User: What surface does this minibinder cover on its target, a perlucin-like protein from Saccostrea cucullata?

Target: MRMISRIPLLSLVVATFSGIDYVGADCPNNWRGYSGNCYLFLTHLPMNWQSAWDYCAHMGAKLVEIETFAEDNFIKQNAKDFHFHDCFWLGGSDAVLPGVWIWATSRSHLLYTNWGPGEPNHIHSDNEHCLNLYYFTGYNTYFWNDDVCDYHCHPICEQPSIPGGSIFGRR

Starting binder: MKEELRKRLREITDKLVDENYDESFDDIELSDDEDDWGEELGLFIDTVRFAVKAVLEEEGIFDFTPFEINKIILEVMREFKERR

Folding the sequences together gives this model.
């Protein structure tokens, strides 16, 4: 049922369908919803990459893994909205095999990327095994950057949303 | 310990601003809001921050975020402008 359909009572729905479920996103307080996922920007807790990975894992989430242009744009726009232009850790690393970037939780290769100018071959490549979202002030935007894992950046945690409603386990 | 690291950050930043300062910045307001920075100031601050970061890395210092380094760069630039 559900029509494909519902919803519950939900609404907004992107569509004009009566009563069928399309993807709805319910996220915990302070998490930001997008396309079936919830994202938490820990703007007050900068830490090294391993600590960021562990922190998200302890919350039942993961350090964010970005698979599409649309997801990247959502992440970058939210990062810019904090107006403090600090770096954010992403869930990517090439520490297992330098030069071969993978998402550390899913163990999949990076297919979509948004490397900054000259990245990832920036300085000290043998020490830069962790992926962050780094603000390039001259470009007034964020790009992906390979960085030393010991630097402190703010984690972005990601977890699947839980669709609301009595049909599929609404919160 | 953190005070000593901040002191070292400031020393490095003073030197690198002094070495790279462009007189064209004498007439530019140095806003605390990074969103107000124009392209030329932004590129200068990027250049100095990457140089500061490289020196800190050589000394094994990873404690400062880009935001914290940018704040120090801005403070140093303001003092530099006042001395000119």
């Amino acid at each position: 049922m559900r029509m494909i359909s519902r919803i519950p009572l939900l609404s907004l729905v992107v569509a004009t369908f009566s009563g069928i479920d399309y993807v709805g996103a319910d996220c915990p307080n302070n998490w930001r919803g997008y396309s079936g996922n919830c994202y938490l920007f820990l703007t007050h807790l900068p830490m090294n990459w391993q600590s960021a990975w562990d922190y998200c894992a302890h919350m039942g989430a993961k350090l964010v893994e970005i698979e599409t242009f649309a997801e990247d744009n959502f992440i970058k726009q939210n990062a810019k909205d904090f107006h403090f232009h600090d770096c954010f850790w992403l869930g990517g690393s090439d520490a297992v095999l330098p030069g071969v970037w993978i998402w550390a939780t899913s163990r999949s290769h990076l297919l979509y990327t948004n490397w900054g100018p000259g990245e990832p071959n920036h300085i000290h490549s043998d020490n830069e095994h962790c992926l962050n979202l780094y603000y390039f002030t001259g470009y007034n935007t964020y790009f992906w950057n390979d960085d030393v894992c010991d630097y402190h950046c703010h984690p972005i945690c990601e977890q699947p949303s839980i669709p609301g409603g009595s049909i599929f386990g609404r919160r | 310990m953190k005070e000593e690291l901040r002191k070292r950050l400031r020393e490095i930043t003073d030197k690198l601003v002094d070495e790279n300062y462009d007189e064209s910045f004498d007439d530019i307001e140095l806003s605390d809001d990074e969103d107000d920075w124009g392209e030329e100031l932004g590129l200068f601050i990027d250049t100095v921050r990457f140089a500061v970061k490289a020196v800190l890395e050589e000394e094994g210092i990873f404690d400062f975020t880009p935001f914290e380094i940018n704040k120090i760069i801005l403070e140093v630039m303001r003092e530099f402008k006042e001395r000119r």

Expert: It covers an aromatic-rich patch spanning the target's Tyr134 to Gly138 and the loops around His85, Asp86 and Tyr151. All structures and binding outcomes here are computed predictions, not measurements.

User: Say we put Arg49→Tyr/Phe62→Val into the binder. Gain, loss, or no real change?

Expert: A predicted loss, so the start remains the working design. Arg49 normally hydrogen-bonds to target Tyr134, and Phe62 rests against target Val148, Asp150 and Tyr151. The variant cannot be placed reliably, so neither substitution can be singled out.

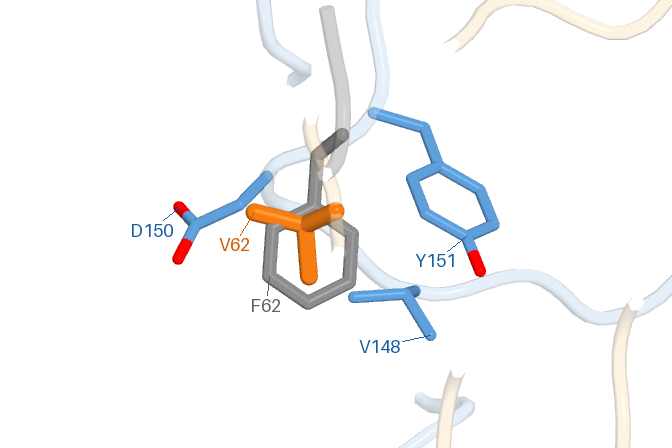
Phe62→Val, with the old side chain gray, the new one orange, and target Val148, Asp150 and Tyr151 blue. Here and below, any dashes link polar atoms that lie close in one sampled model; the text follows the consensus of the predictions, so the two can differ.

User: So if I introduce Glu34→Ala/Arg49→Trp, does binding go down?

Expert: Yes, predicted binding drops sharply. The replaced side chains hydrogen-bond to target His85 and Tyr134, respectively. Tryptophan may be too bulky here, but there is no dependable pose to confirm it.

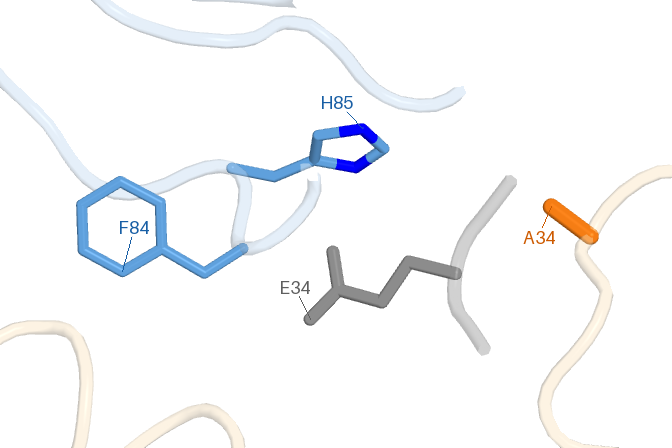
Glu34→Ala, laid onto the earlier pose, with target Phe84 and His85.

User: What does Asp35→Gln/Thr65→Arg do to affinity?

Expert: It greatly reduces predicted affinity, leaving the pose uncertain. Asp35 hydrogen-bonds to target His83 and His85, while Thr65 nestles among target Pro46, Asp86 and His152, bonding to Asp86. Arginine plausibly overfills that niche.

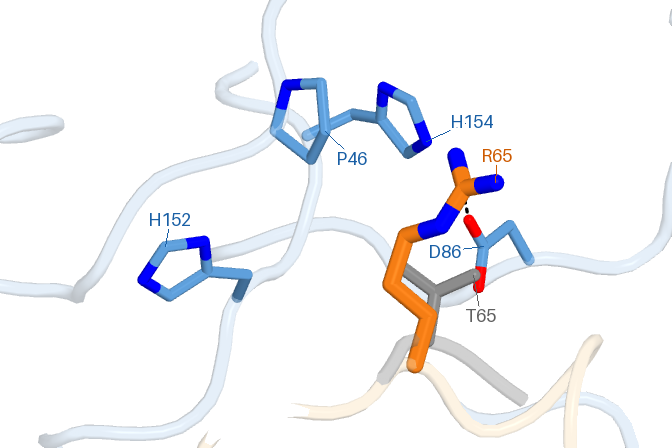
Thr65→Arg with target Pro46, Asp86 and His152.

User: Does Leu41→Met/Lys53→Arg enhance binding?

Expert: Yes, it enhances predicted binding, and both join the working design. In helix 3, Arg53 keeps lysine's salt bridge to target Asp147 and contacts with Tyr151, and also reaches Tyr134. Met41 makes no lasting contact. Elsewhere, binder Asp46 and Arg49 gain contacts along target Tyr134 to Phe136, while binder Asp35 loses its histidine bonds.

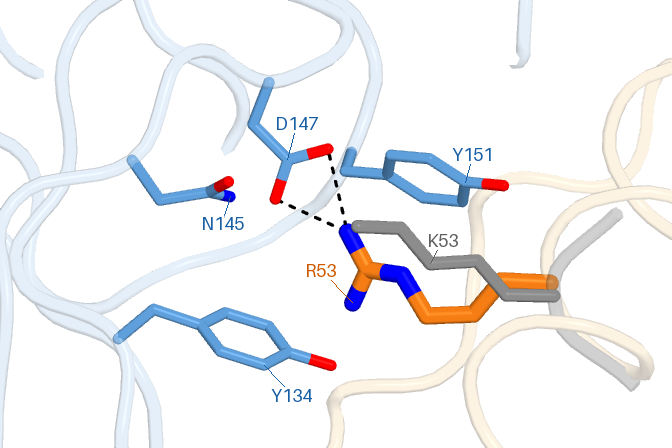
Lys53→Arg with target Tyr134, Asp147 and Tyr151.

User: Summarise the binding consequence of Arg49→Lys/Arg53→Lys.

Expert: Reduced binding is predicted. Lys49 trades target Tyr134 and Tyr135 for a hydrogen bond to Thr137, and Lys53 keeps the salt bridge but loses target Tyr151. Preserving charge alone seems insufficient.

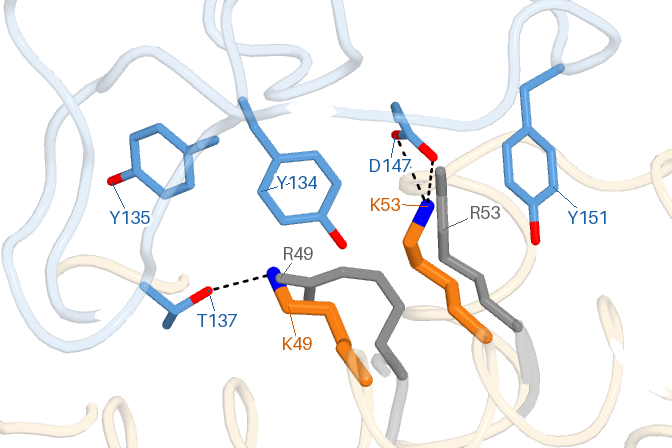
Arg49→Lys/Arg53→Lys with target Tyr134, Tyr135, Thr137, Asp147 and Tyr151.

User: Say we make Leu43→Phe. Gain, loss, or no real change?

Expert: A predicted gain, which carries forward. This helix 3 leucine lies against target Gly138, and phenylalanine extends the contact to Tyr139. The broader ring probably helps by burying more nonpolar surface.

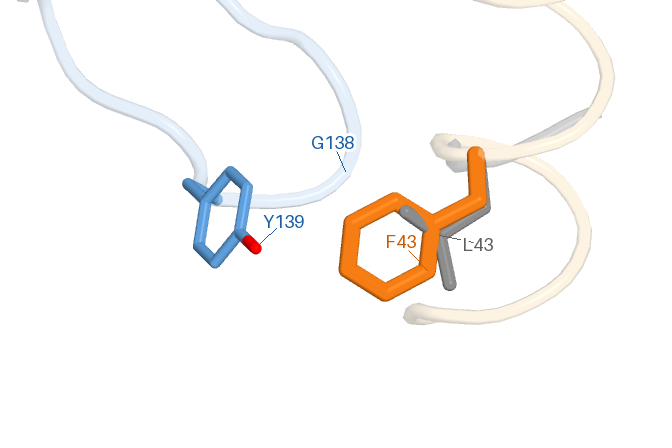
Leu43→Phe with target Gly138 and Tyr139.

User: If I introduce Asp46→Asn/Glu57→Trp, does binding go down?

Expert: Yes, modelled binding falls steeply. Asp46 hydrogen-bonds to target Thr137 and the backbone of Thr137 and Gly138, whereas neutral asparagine only grazes that stretch. Trp57 exchanges a bond to target Asn127 for packing against Asn127, Val148 and Tyr151. The lost aspartate network is a likely cause, though not isolated.

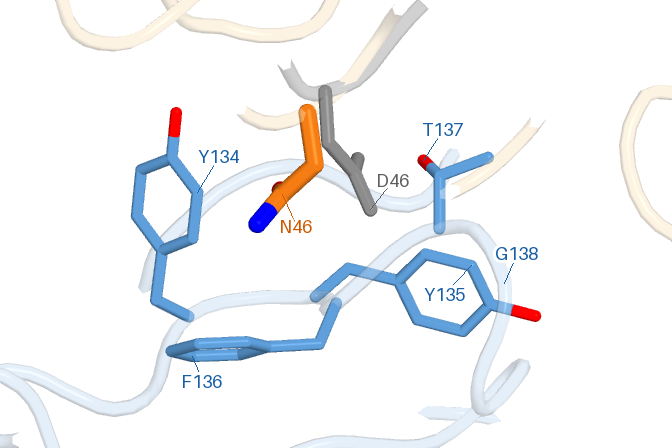
Asp46→Asn with target Tyr134 through Gly138.

User: What does Glu34→Leu/Ala54→Lys do to affinity?

Expert: It raises predicted affinity, and both are kept. Loop residue 34 gives up its hydrogen bond to target His85, and residue 54 loses a faint touch on target Tyr151. Binder Ile45 replaces Trp37 against target Thr137. These contacts do not clearly explain the gain.

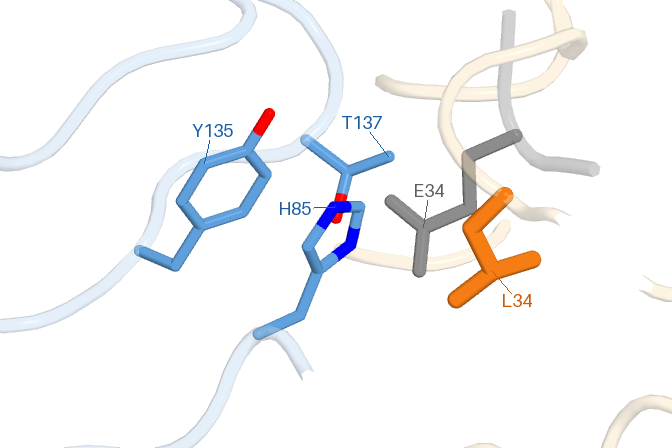
Glu34→Leu with target His85, Tyr135 and Thr137.

User: Does Asp46→Ala/Arg49→His/Phe67→Asn enhance binding?

Expert: No, it greatly reduces predicted binding. Ala46 manages only a backbone bond to target Thr137. His49 holds target Tyr134 but releases Tyr135. In helix 4, Asn67 hydrogen-bonds to target Phe84 and Asp86 but lacks the ring's packing against them.

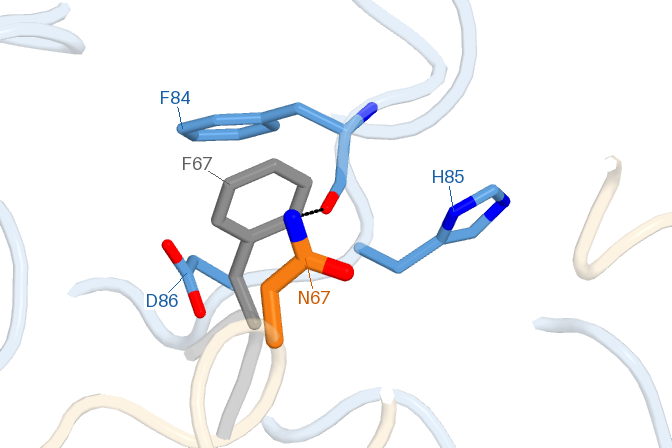
Phe67→Asn with target Phe84, His85 and Asp86.

User: Summarise the consequence of Asp46→Ser/Arg53→Ile.

Expert: Much weaker binding is predicted, with no trustworthy pose. Serine is probably too short to reproduce aspartate's bonds to target Thr137 and Gly138, and isoleucine cannot form a salt bridge with target Asp147. This step does not separate those effects.

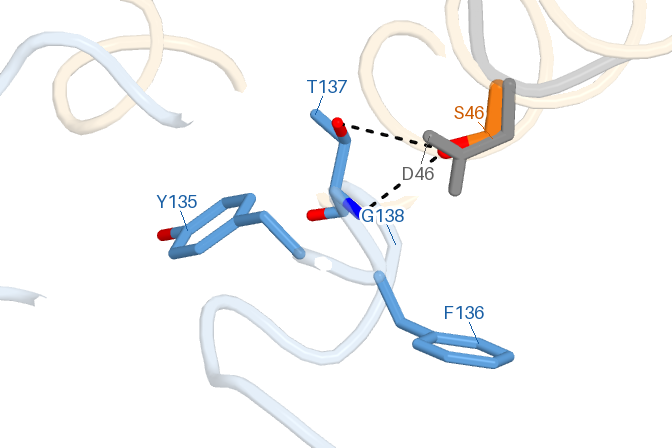
Asp46→Ser with target Tyr135 through Gly138.

User: Say we engineer in Thr65→Glu. Gain, loss, or no real change?

Expert: A large predicted loss. Glutamate merely brushes target Pro46, giving up threonine's packing and its hydrogen bond to target Asp86. A longer, negative side chain probably fits poorly beside that carboxylate.

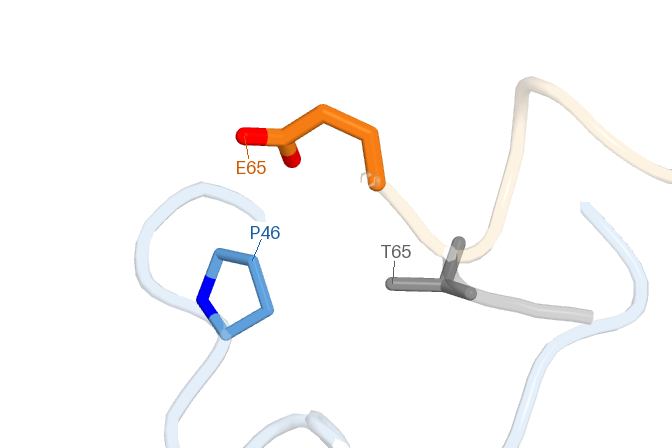
Thr65→Glu with target Pro46, the old binder laid onto the new pose.

User: If I introduce Leu34→Asn/Arg49→His, does binding go down?

Expert: No, predicted binding holds steady, and the working design stays unchanged. Residue 34 has little contact to lose. His49 retains packing and hydrogen bonding with target Tyr134 but loses the Tyr135 backbone bond. New contacts, including binder Trp37 against target Thr137, may compensate.

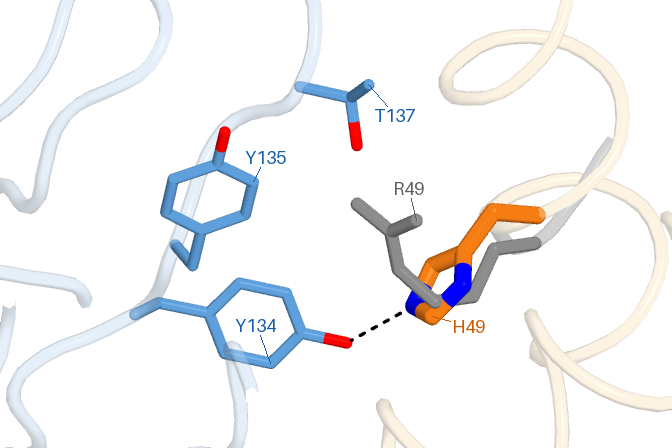
Arg49→His with target Tyr134, Tyr135 and Thr137.

User: What does Arg78→Lys do to affinity?

Expert: It leaves predicted affinity about the same and is not adopted. Neither side chain at this helix 4 position consistently reaches the target.

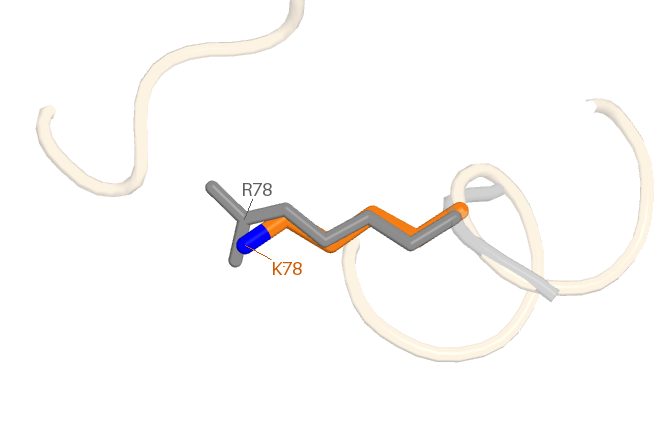
Arg78→Lys, with no target residue close enough to draw.

User: Does Thr65→Tyr/Pro66→Tyr enhance binding?

Expert: No, expected binding is far weaker. Tyr65 meets target Pro46 but loses Asp86 and His152. Tyr66 keeps proline's contacts with target Cys87 and Tyr134 and adds Asp86. Binder Arg49 and Phe67 both lose contacts, suggesting that the large rings unsettle the surrounding fit.

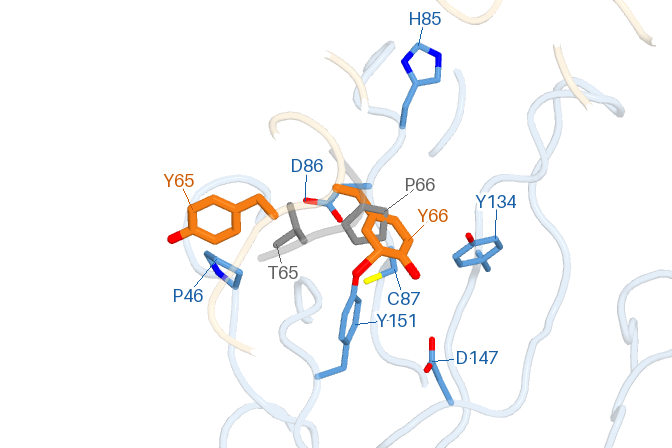
Thr65→Tyr/Pro66→Tyr with target Pro46, Asp86, Cys87 and Tyr134.

User: Summarise the consequence of Glu39→Pro/Arg53→Ala/Glu68→Asp.

Expert: Enhanced binding is predicted, and all three carry forward. Ala53 gives up the salt bridge to target Asp147 yet keeps its packing and backbone bond with Tyr151. Binder Glu57 now engages that tyrosine, perhaps using the freed space, and binder Asp35 bonds to target Tyr135. Residue 39 still skims target Gly138, and residue 68 has no stable contact. No single substitution can take the credit.

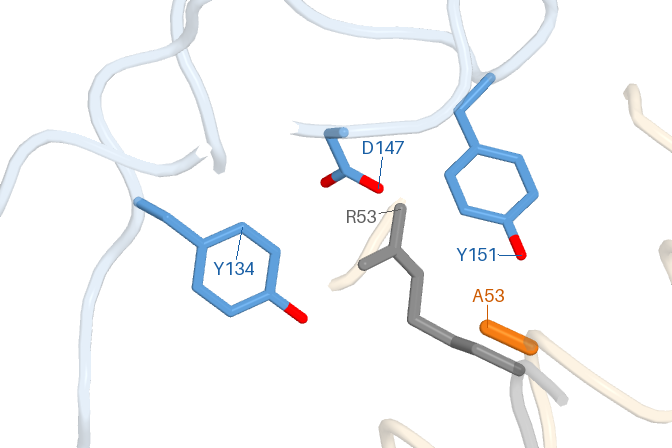
Arg53→Ala with target Tyr134, Asp147 and Tyr151.

User: Say we make Pro39→Ser/Phe50→Glu. Gain, loss, or no real change?

Expert: A large predicted loss, without a reliable pose. Pro39 is peripheral, but Phe50 sits against target Tyr134 and Phe136. Burying a charge against those rings is probably costly.

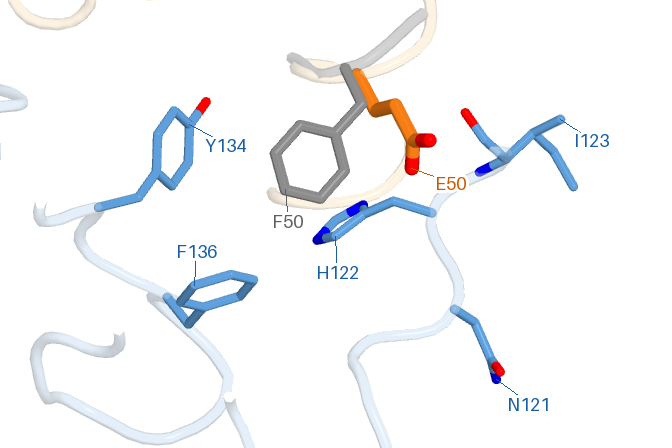
Phe50→Glu, laid onto the earlier pose, with target Tyr134 and Phe136.

User: If I introduce Asp33→Leu/Asp46→Ile/Phe67→Met, does binding go down?

Expert: Yes, predicted binding drops severely, and no convincing pose emerges. Asp33 hardly meets target His83 and His85. The likelier costs are losing aspartate's bonds to target Thr137 and Gly138, and losing the ring against target Phe84 and Asp86.

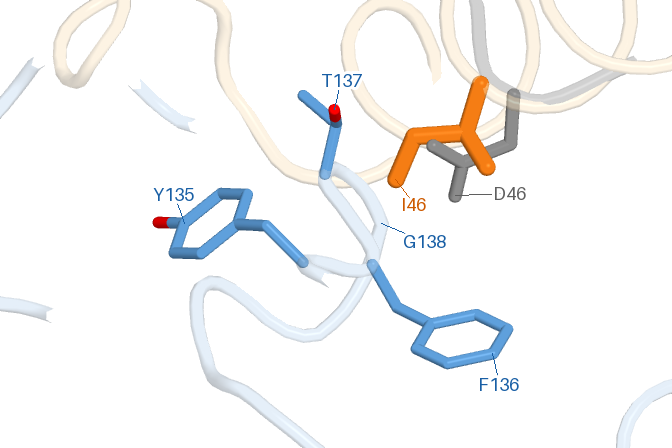
Asp46→Ile, laid onto the earlier pose, with target Tyr135 through Gly138.

User: Which design comes out best, and what does this target want from a binder?

Expert: The best is the current working design: MKEELRKRLREITDKLVDENYDESFDDIELSDDLDDWGPEMGFFIDTVRFAVAKVLEEEGIFDFTPFDINKIILEVMREFKERR

It carries Glu34→Leu/Glu39→Pro/Leu41→Met/Leu43→Phe/Lys53→Ala/Ala54→Lys/Glu68→Asp and is predicted to bind far better than the start, with a confidently modelled interface.

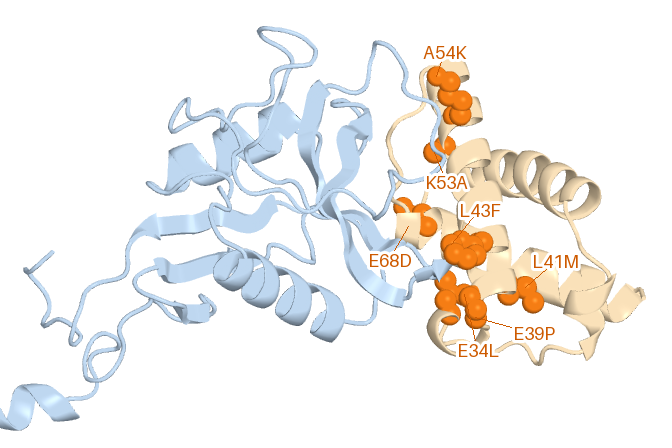
The final complex, target pale blue and binder pale orange, with side chains that differ from the start as orange spheres.

The predictions favor two short polar anchors on the binder: Asp46 against target Thr137 and Gly138, and Thr65 against target Asp86. Around these they favor aromatic packing, with Phe43 on target Gly138 and Tyr139, Phe50 on target Tyr134 and Phe136, Phe62 on target Tyr151, and Phe67 on target Phe84. Position 49 suits arginine or apparently histidine, both of which pack and hydrogen-bond with target Tyr134. Position 53 can be small and needs no salt bridge.

They disfavor replacing Asp46, putting long or bulky side chains at 65, adding charge at 50, and removing the interface rings. Among these positions, only 43 and 65 are changed alone, so the other preferences are inferred from combined substitutions.